The target is the ECF transporter S component from an Acidobacteriaceae bacterium.

Target sequence: MEEKRPSFQPLAITLTVVAAVLRLIPHPPNFAPVGSVALFGGARLRGWQAFVVPVLAMLITDPILSRMAGFPAYSWTSLVIYSCFMINVALGRAFLRRSSNPGRIAAVALAGSLQFYLITNFFVWLGDASLYARTASGLIDCYIAALPFLGRTVLGDLFYSAALFGAYALLSRHAVRGNGRTAAA

Starting binder sequence: MVDEIFNLMMAAGNLSLKEQVEMMKKMLKKLKKKLKEEGDSPQVRYNIAFVEYYLKNPPKKASENYKIFKKAKKIAKKIVEEEEKEKKQ

Predicted complex (target, then binder):
């Protein structure tokens, strides 16, 4: 029988939403918490919420960022980006649901950064032959040109994944230990 | 088109106005080289005209990007269409 235990779900939802809102604060380039929000949501949110909460957070914050950055929201490129985001949700769900191992979190975050790099830059190469030739050489040139962004993406994903999974582990442990006492406060 | 590719690059992170300008300069250099080496292409001329308009009219703040991109698209399309018309005559 599944009982209603002190739920970590409000904490997981709160951290997901806070991290998504942090996208709106000026950041160094490529340090936005995008990939890490997906990984954390996939890993810690229950059932359908693992997909819906991070996606809704993205859908709400994207028009705000679009207005701030001056680019249209919800173009065909959004389909590519949201697909990569959902892959990260799936990665967090598949590999991180019951793990707080920093090495495993880092490895999955790196895999998430890599799939994002590979998929988005494939569509950069495909999207305009005038920038990169429709050849294997052109595809390689496209990936090489994007390597600086990959490095910054990896660092941002590692930093925000450490922050999100670390904060969850610390705060959920504290909440469980103080369940009978902190509830009075 | 270059604005769509720029949108994908923005998804990897938030490019500053300085980085946007530097990326457009790199794209222009690459596009001009491609036109010289691989011959005439209406798509390459369109992209060059787009990027040249952007660099001549750079945004003062990020919220101006979309407006400038829309104008650049319109002007680049007109330039290339008129050039193609002249070739047929």
């Amino acid at each position: 029988m599944e009982e209603k235990r002190p739920s970590f779900q409000p904490l997981a939802i709160t951290l997901t939403v806070v991290a998504a809102v942090l996208r709106l604060i000026p950041h160094p380039p490529n340090f936005a918490p995008v990939g890490s929000v997906a990984l954390f949501g996939g890993a810690r949110l229950r059932g359908w919420q693992a997909f819906v909460v991070p996606v809704l957070a993205m859908l709400i914050t994207d028009p705000i960022l679009s207005r701030m950055a001056g680019f249209p929201a919800y173009s065909w490129t959004s389909l590519v980006i949201y697909s990569c985001f959902m892959i990260n949700v799936a990665l967090g769900r598949a590999f991180l649901r019951r793990s707080s191992n920093p090495g495993r979190i880092a490895a999955v975050a790196l895999a998430g950064s890599l799939q994002f790099y590979l998929i988005t830059n494939f569509f950069v190469w495909l999207g305009d032959a005038s920038l990169y030739a429709r050849t294997a050489s052109g595809l390689i040139d496209c990936y090489i040109a994007a390597l600086p962004f990959l490095g910054r993406t990896v660092l941002g994903d590692l930093f925000y994944s450490a922050a999100l999974f670390g904060a969850y582990a610390l705060l959920s442990r504290h909440a469980v230990r103080g369940n009978g006492r902190t509830a009075a406060a | 088109m270059v604005d769509e590719i720029f949108n994908l690059m923005m998804a990897a992170g938030n490019l500053s106005l300085k980085e946007q300008v530097e990326m457009m300069k790199k794209m222009l250099k690459k596009l001009k080289k491609k036109l010289k080496e691989e011959g005439d292409s209406p798509q390459v001329r369109y992209n060059i005209a787009f990027v040249e308009y952007y660099l001549k009219n750079p945004p003062k703040k990020a919220s101006e990007n979309y407006k400038i991109f829309k104008k650049a698209k319109k002007i680049a399309k007109k330039i290339v269409e008129e050039e193609e018309k002249e070739k047929k005559q």

Nothing here was measured: every structure and every effect on binding is a prediction.

Trial 1 made L8P + A11L + F69M in the binder, and the predicted bond with the target was weaker than in the running best, at this point the starting design. Binder L8 had nestled among target W76, T77, V80, I81, F123 and V124, while binder A11 met target I81 and binder F69 met target F71. The variant could not be placed reliably. Proline may have disrupted the first helix, though the edits were not separated.

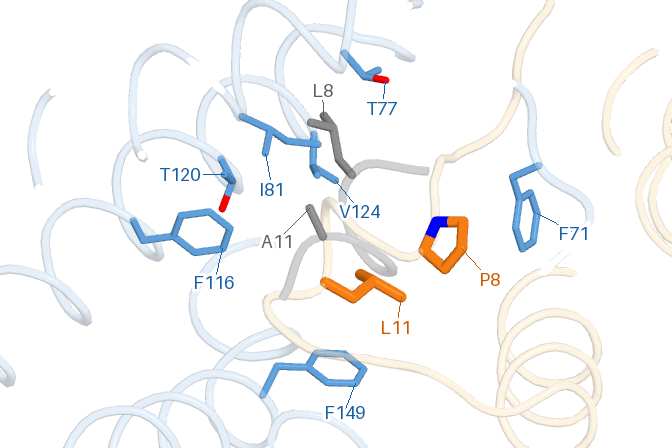
L8P and A11L overlaid on the earlier pose near target F71, I81 and V124, with old side chains gray, new ones orange and target residues blue. The close-ups each come from a single predicted structure, whose polar contacts are dashed; the text counts only contacts that most of the models share.

Trial 2 made F6Y + K34A, and the computed effect on binding was a reduction. Binder F6 had no consistent partner, but binder K34 had hydrogen-bonded to the backbone of target A129 and rested against S130. Alanine cannot make that side-chain bond, a possible cost, although the new binding geometry was too uncertain to tell.

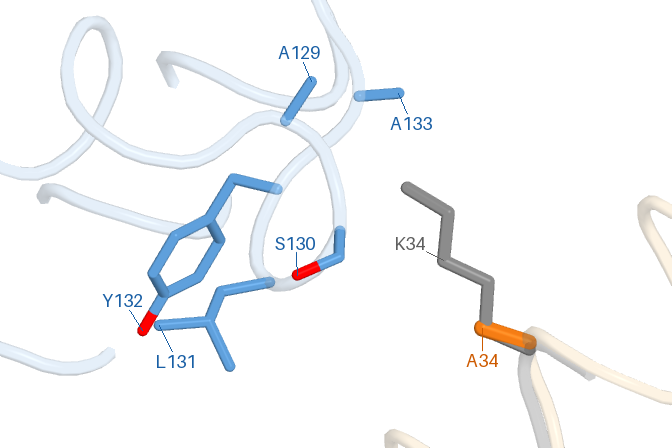
K34A overlaid on the earlier pose beside target A129 and S130.

With L8K + Q43E + Y66F in trial 3, the binder was expected to grip more loosely than the running best. Binder Q43 had grazed target D128, and binder Y66 had lain against target G70 and P72. No dependable arrangement emerged. Lysine in the greasy site of binder L8, or glutamate near the target's aspartate, could each have been unfavorable.

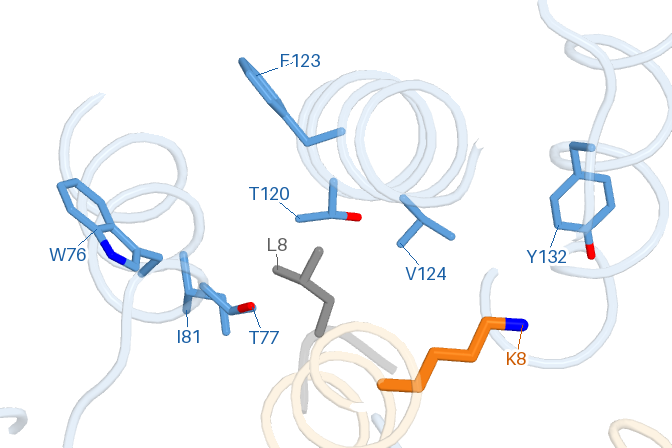
L8K among target W76, T77, I81, F123 and V124.

Trial 4 introduced G13L alone, and the modelled binder engaged the target less readily. Binder G13 had only brushed target N30, and the variant's position was unresolved. Leucine's branched, nonpolar side chain may have suited this spot poorly, but the contacts did not establish why.

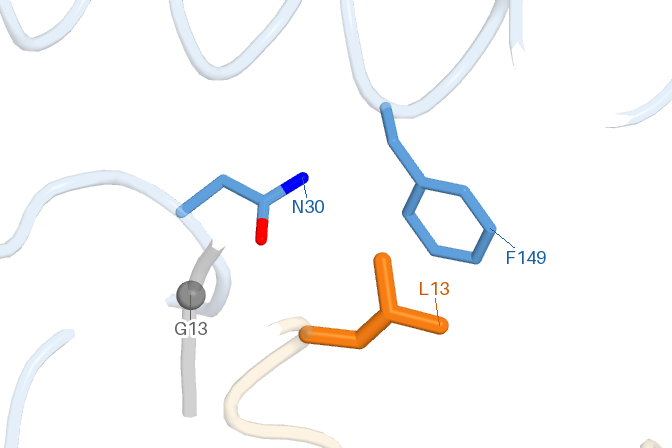
G13L overlaid on the earlier pose near target N30 and F149.

The M10Y + F69L variant of trial 5 was predicted to be a weaker binder than the running best. Binder M10 and F69 had both leaned on target F71. Changing them together may have spoiled the fit around that ring, though the model offered no trustworthy complex to inspect.

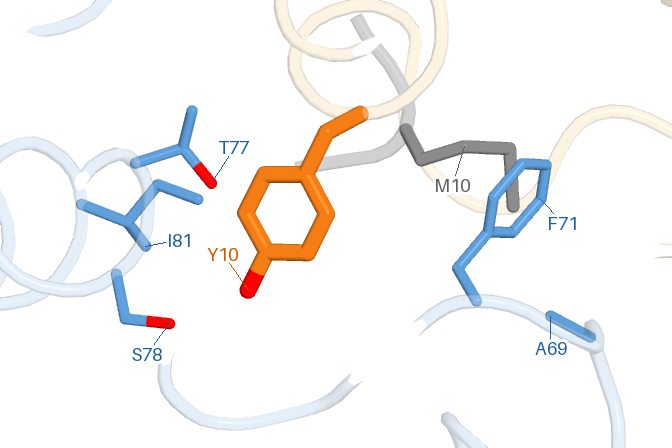
M10Y overlaid on the earlier pose near target A69 and F71.

Modelling A11L + K34E + A62K in trial 6 suggested poorer binding. Binder A11 had touched target I81, and binder A62 had skimmed target M68, A69 and G70. Both grew larger, while glutamate at binder position 34 could not donate lysine's hydrogen bond to the target's A129 backbone. With the placement again uncertain, either crowding or the missing bond was plausible.

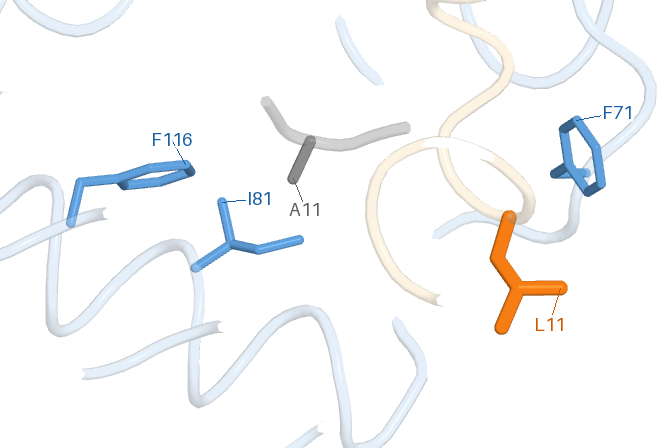
A11L overlaid on the earlier pose near target F71, I81 and F116.

In the I5L + G13Y + Y66L variant of trial 7, the predicted bond was stronger than in the running best. Where glycine had offered almost nothing, binder Y13 set its ring against target F116 and F149 and hydrogen-bonded to T120 and N121. Binder L5 added target D128 to its neighbors, and binder L66 added target F71. Tyrosine's flat ring and polar tip seemed to supply what leucine had lacked at position 13, though the gain belonged to the set. All three edits were carried forward.

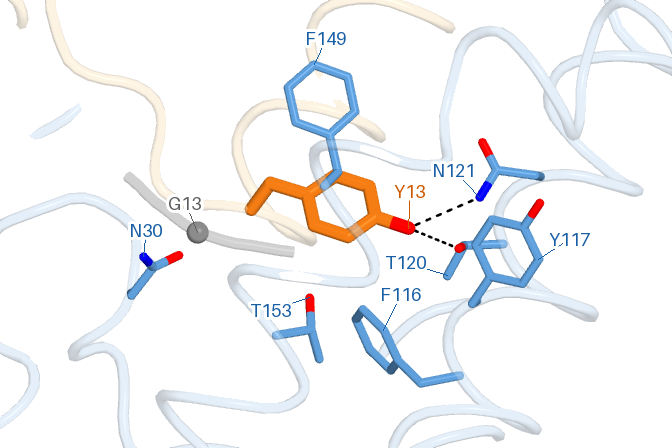
G13Y among target F116, T120, N121 and F149.

Trial 8 made L8M + N14G + K34N, and the computed effect was an improvement. Binder M8 kept target T77, V80, I81 and V124 and exchanged F123 for T120, as a flexible hydrophobic chain might. Binder N34 bonded to the backbone of target S130 and L131 instead of A129, while binder G14 stayed peripheral. Binder K30 also gained a salt bridge to target D141, although some packing was lost elsewhere. The edits were kept together, with none separately credited.

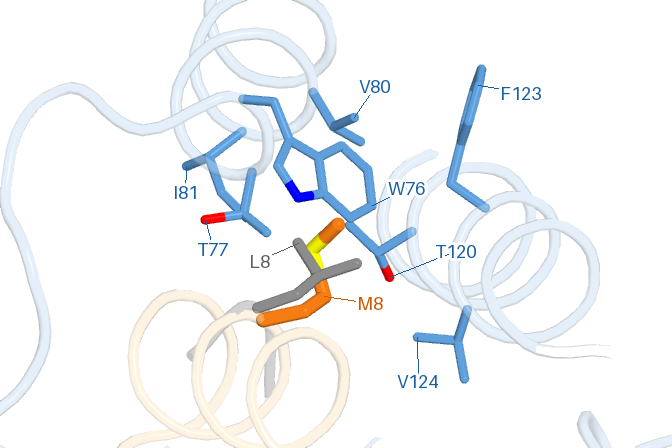
L8M among target T77, V80, I81, T120 and V124.

Once N65S was made in trial 9, the binder was expected to hold on more loosely. Serine touched target G70 as asparagine had, and binder L66 gained a backbone bond there. However, binder Y13 lost its hydrogen bond to target N121, and binder M27 lost target L131. The shorter side chain may have shifted how the whole binder sat.

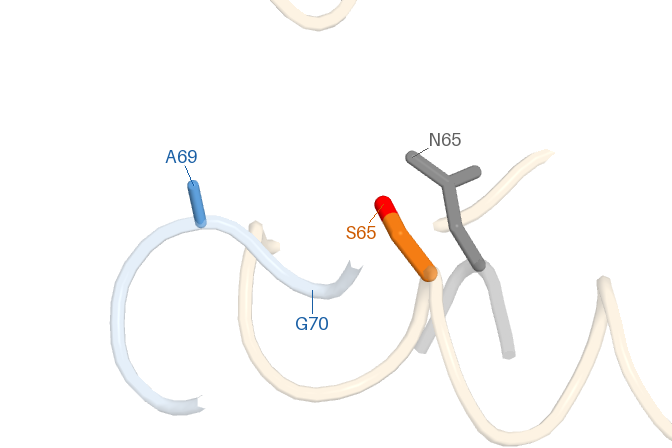
N65S beside target A69 and G70.

Trial 10 introduced M27V, and the modelled binder took to the target more readily. Valine met target L131 just as methionine had, and binder N65 gained a hydrogen bond to the backbone of target G70. A compact hydrophobic side chain evidently sufficed and perhaps let the binder settle better. The edit joined the running best.

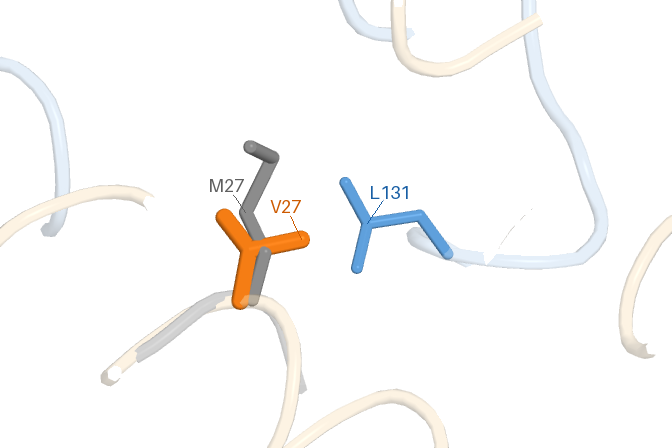
M27V beside target L131.

The A12L + V21K + Q43A variant of trial 11 was predicted to be a much weaker binder. Binder L12 reached beyond target F116 to I81 and T120, but binder M8 lost I81 and binder M1 lost its bonds to target G127 and D128. Alanine at binder position 43 gave up glutamine's hydrogen bond to D128, while position 21 stayed clear of the target. Leucine may have wedged the first helix away, compounding the polar loss.

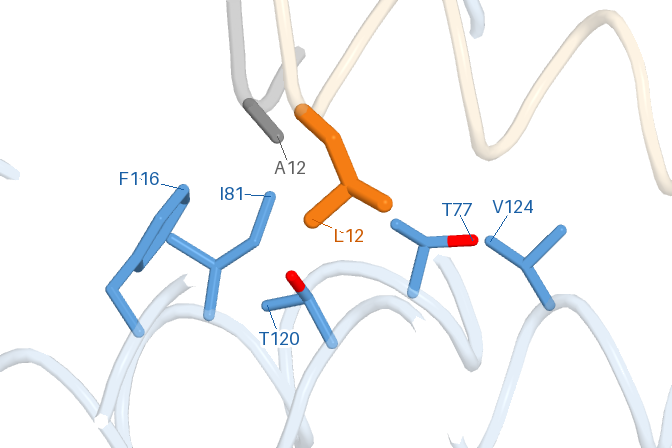
A12L near target I81, F116 and T120.

Modelling L15F + V27M + L66Y in trial 12 suggested poorer binding. Binder F15 retained target F149, but the restored binder M27 only grazed target L131. Binder Y66 added hydrogen bonds to target S66, G70 and F71, while binder M1 and N65 lost theirs to target G127 and G70. The new bonds did not yield a net gain, and undoing the helpful valine may have contributed.

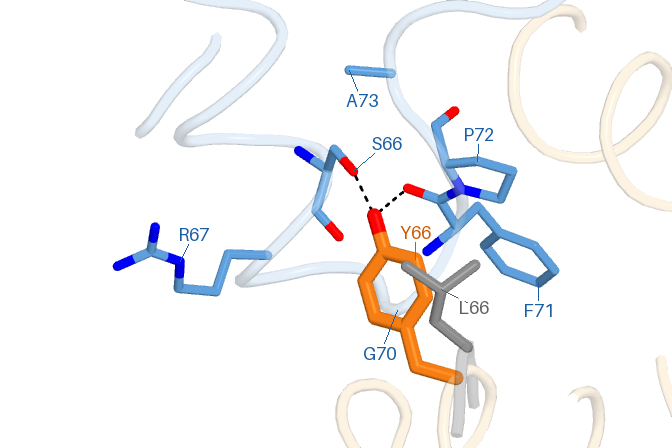
L66Y beside target S66, G70, F71 and P72.

In the E19H + N47F + N65G variant of trial 13, the predicted bond was far weaker than in the running best. Binder E19 had formed a salt bridge with target R152, binder N47 had hydrogen-bonded to target D128 and S130, and binder N65 to target G70. The replacements were poorly equipped for those roles, and no credible docking remained. Removing widely spaced polar anchors together was the likely cause.

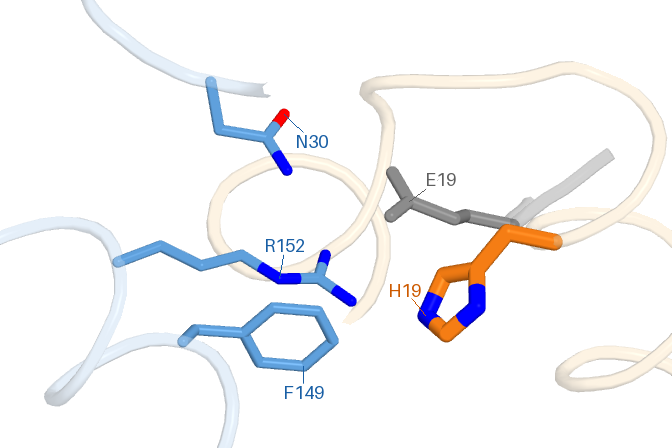
E19H overlaid on the earlier pose near target R152.

Trial 14 made M9F + Y13F + S63K, and the computed effect was a large reduction. Without the hydroxyl, binder F13 lost the bonds to target T120 and N121. It also left F149, staying against F116 and picking up N30. Binder F9 moved from target F149 to V124, and binder K63 remained marginal near target M68. The missing hydroxyl was a strong suspect, though it was not tested alone.

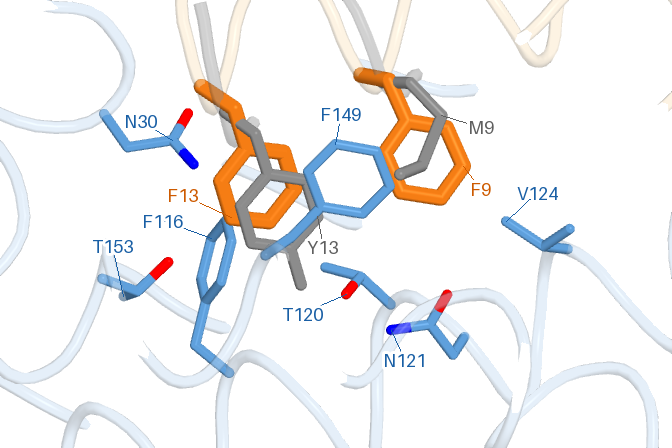
Y13F and M9F near target N30, F116, T120, N121, V124 and F149.

With A12L + L66T in trial 15, the binder was expected to grip far more loosely. Binder T66 made a backbone bond to target G70 but gave up leucine's packing along G70, F71 and P72. Binder L12 reached target T120, while neighboring binder Y13 lost both T120 and F116. As in trial 11, leucine at position 12 appeared to displace its neighbors, although threonine may have shared the cost.

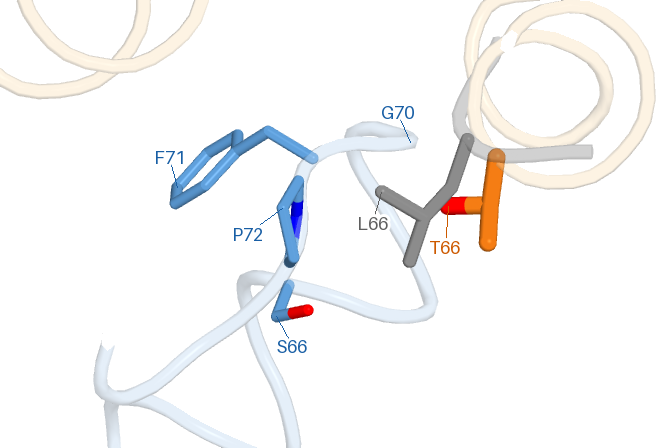
L66T beside target G70, F71 and P72.

Trial 16 introduced M9Y, and the modelled binder engaged the target more readily. Tyrosine lay against target F149, as methionine had, so the list of partners did not explain the gain. Ring-to-ring packing may have been more favorable; the phenylalanine tried here amid other edits had not stayed on F149. The tyrosine was retained.

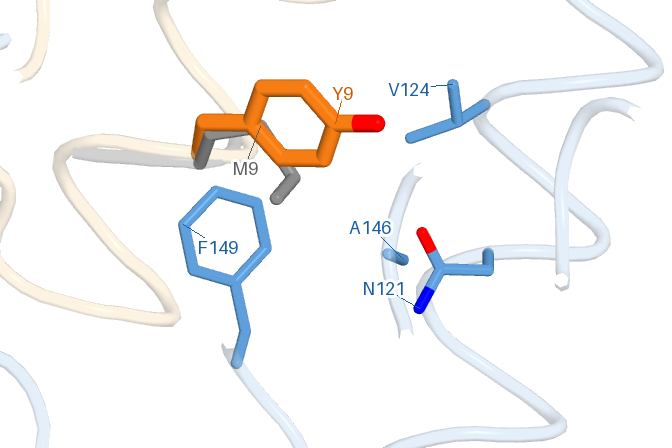
M9Y near target V124, A146 and F149.

The S16N + V27A + L66D variant of trial 17 was predicted to be a weaker binder. Binder positions 16 and 27 still made only glancing contact with target P29 and L131, respectively. Binder D66 held target G70 but lost F71 and P72, and binder M8 slipped off target T120. A short, charged side chain probably covered the ring-bearing loop less well than leucine.

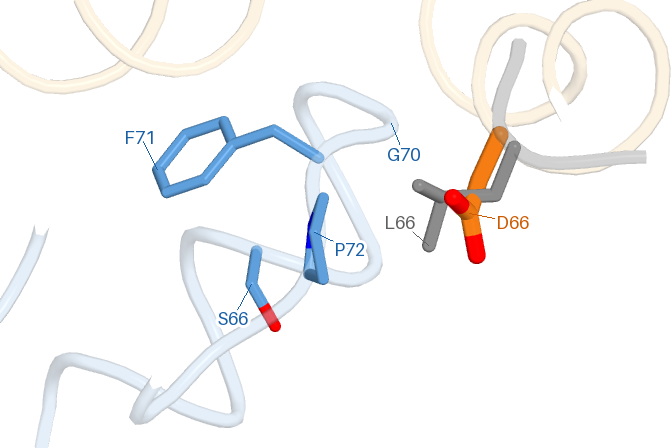
L66D beside target G70, F71 and P72.

Modelling L15M + V51I in trial 18 suggested better binding. Binder M15 kept leucine's contact with target F149, and binder I51, like valine, had no regular partner on the target. Binder V2 and L5 gained target L131, while binder K30 traded its salt bridge to target D141 and nearby packing for a bond to the L131 backbone. Subtle repacking may have been responsible, and both edits were kept.

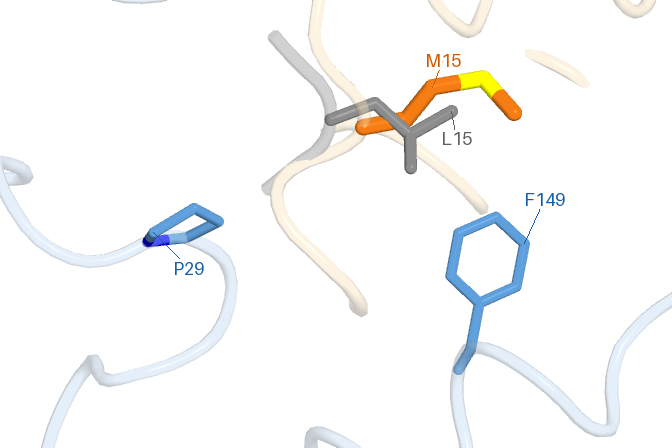
L15M near target P29 and F149.

That variant was the overall best, with a confidently modelled interface and far better predicted binding than the start. It carried I5L + L8M + M9Y + G13Y + N14G + L15M + M27V + K34N + V51I + Y66L.

Final binder sequence: MVDELFNMYMAAYGMSLKEQVEMMKKVLKKLKKNLKEEGDSPQVRYNIAFIEYYLKNPPKKASENLKIFKKAKKIAKKIVEEEEKEKKQ

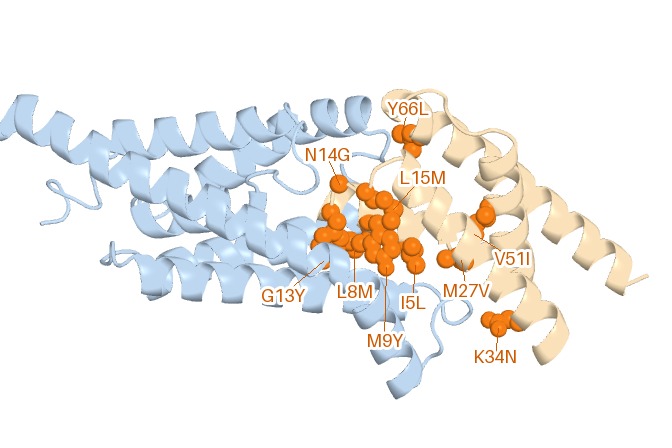
The final complex, with the target pale blue, the binder pale orange and the side chains changed from the start as orange spheres.

The predictions favored a largely hydrophobic first helix with a well-placed polar tip. Binder position 8 suited methionine against target T77, V80, I81, T120 and V124. Position 13 suited tyrosine, with its ring at target F116 and F149 and its hydroxyl toward T120 and N121. Tyrosine at binder position 9 and methionine at 15 also covered F149, while small alanines at 11 and 12 accompanied the best designs.

Around this core, the models favored nonpolar cover for target L131 from binder V2, L5 and L31, with valine preferred to methionine at 27. Along target G70, F71 and P72, they favored binder L66 beside N65. The polar anchors to preserve were binder E19 facing target R152, and binder Q43 and N47 facing target D128 and S130.

The predictions disfavored leucine at binder position 13 and serine at 65, each tested alone. Combined edits also argued, less directly, against proline or charge at 8, extra bulk at 11 or 12, phenylalanine at 13, short polar side chains at 66, and removal of the polar anchors.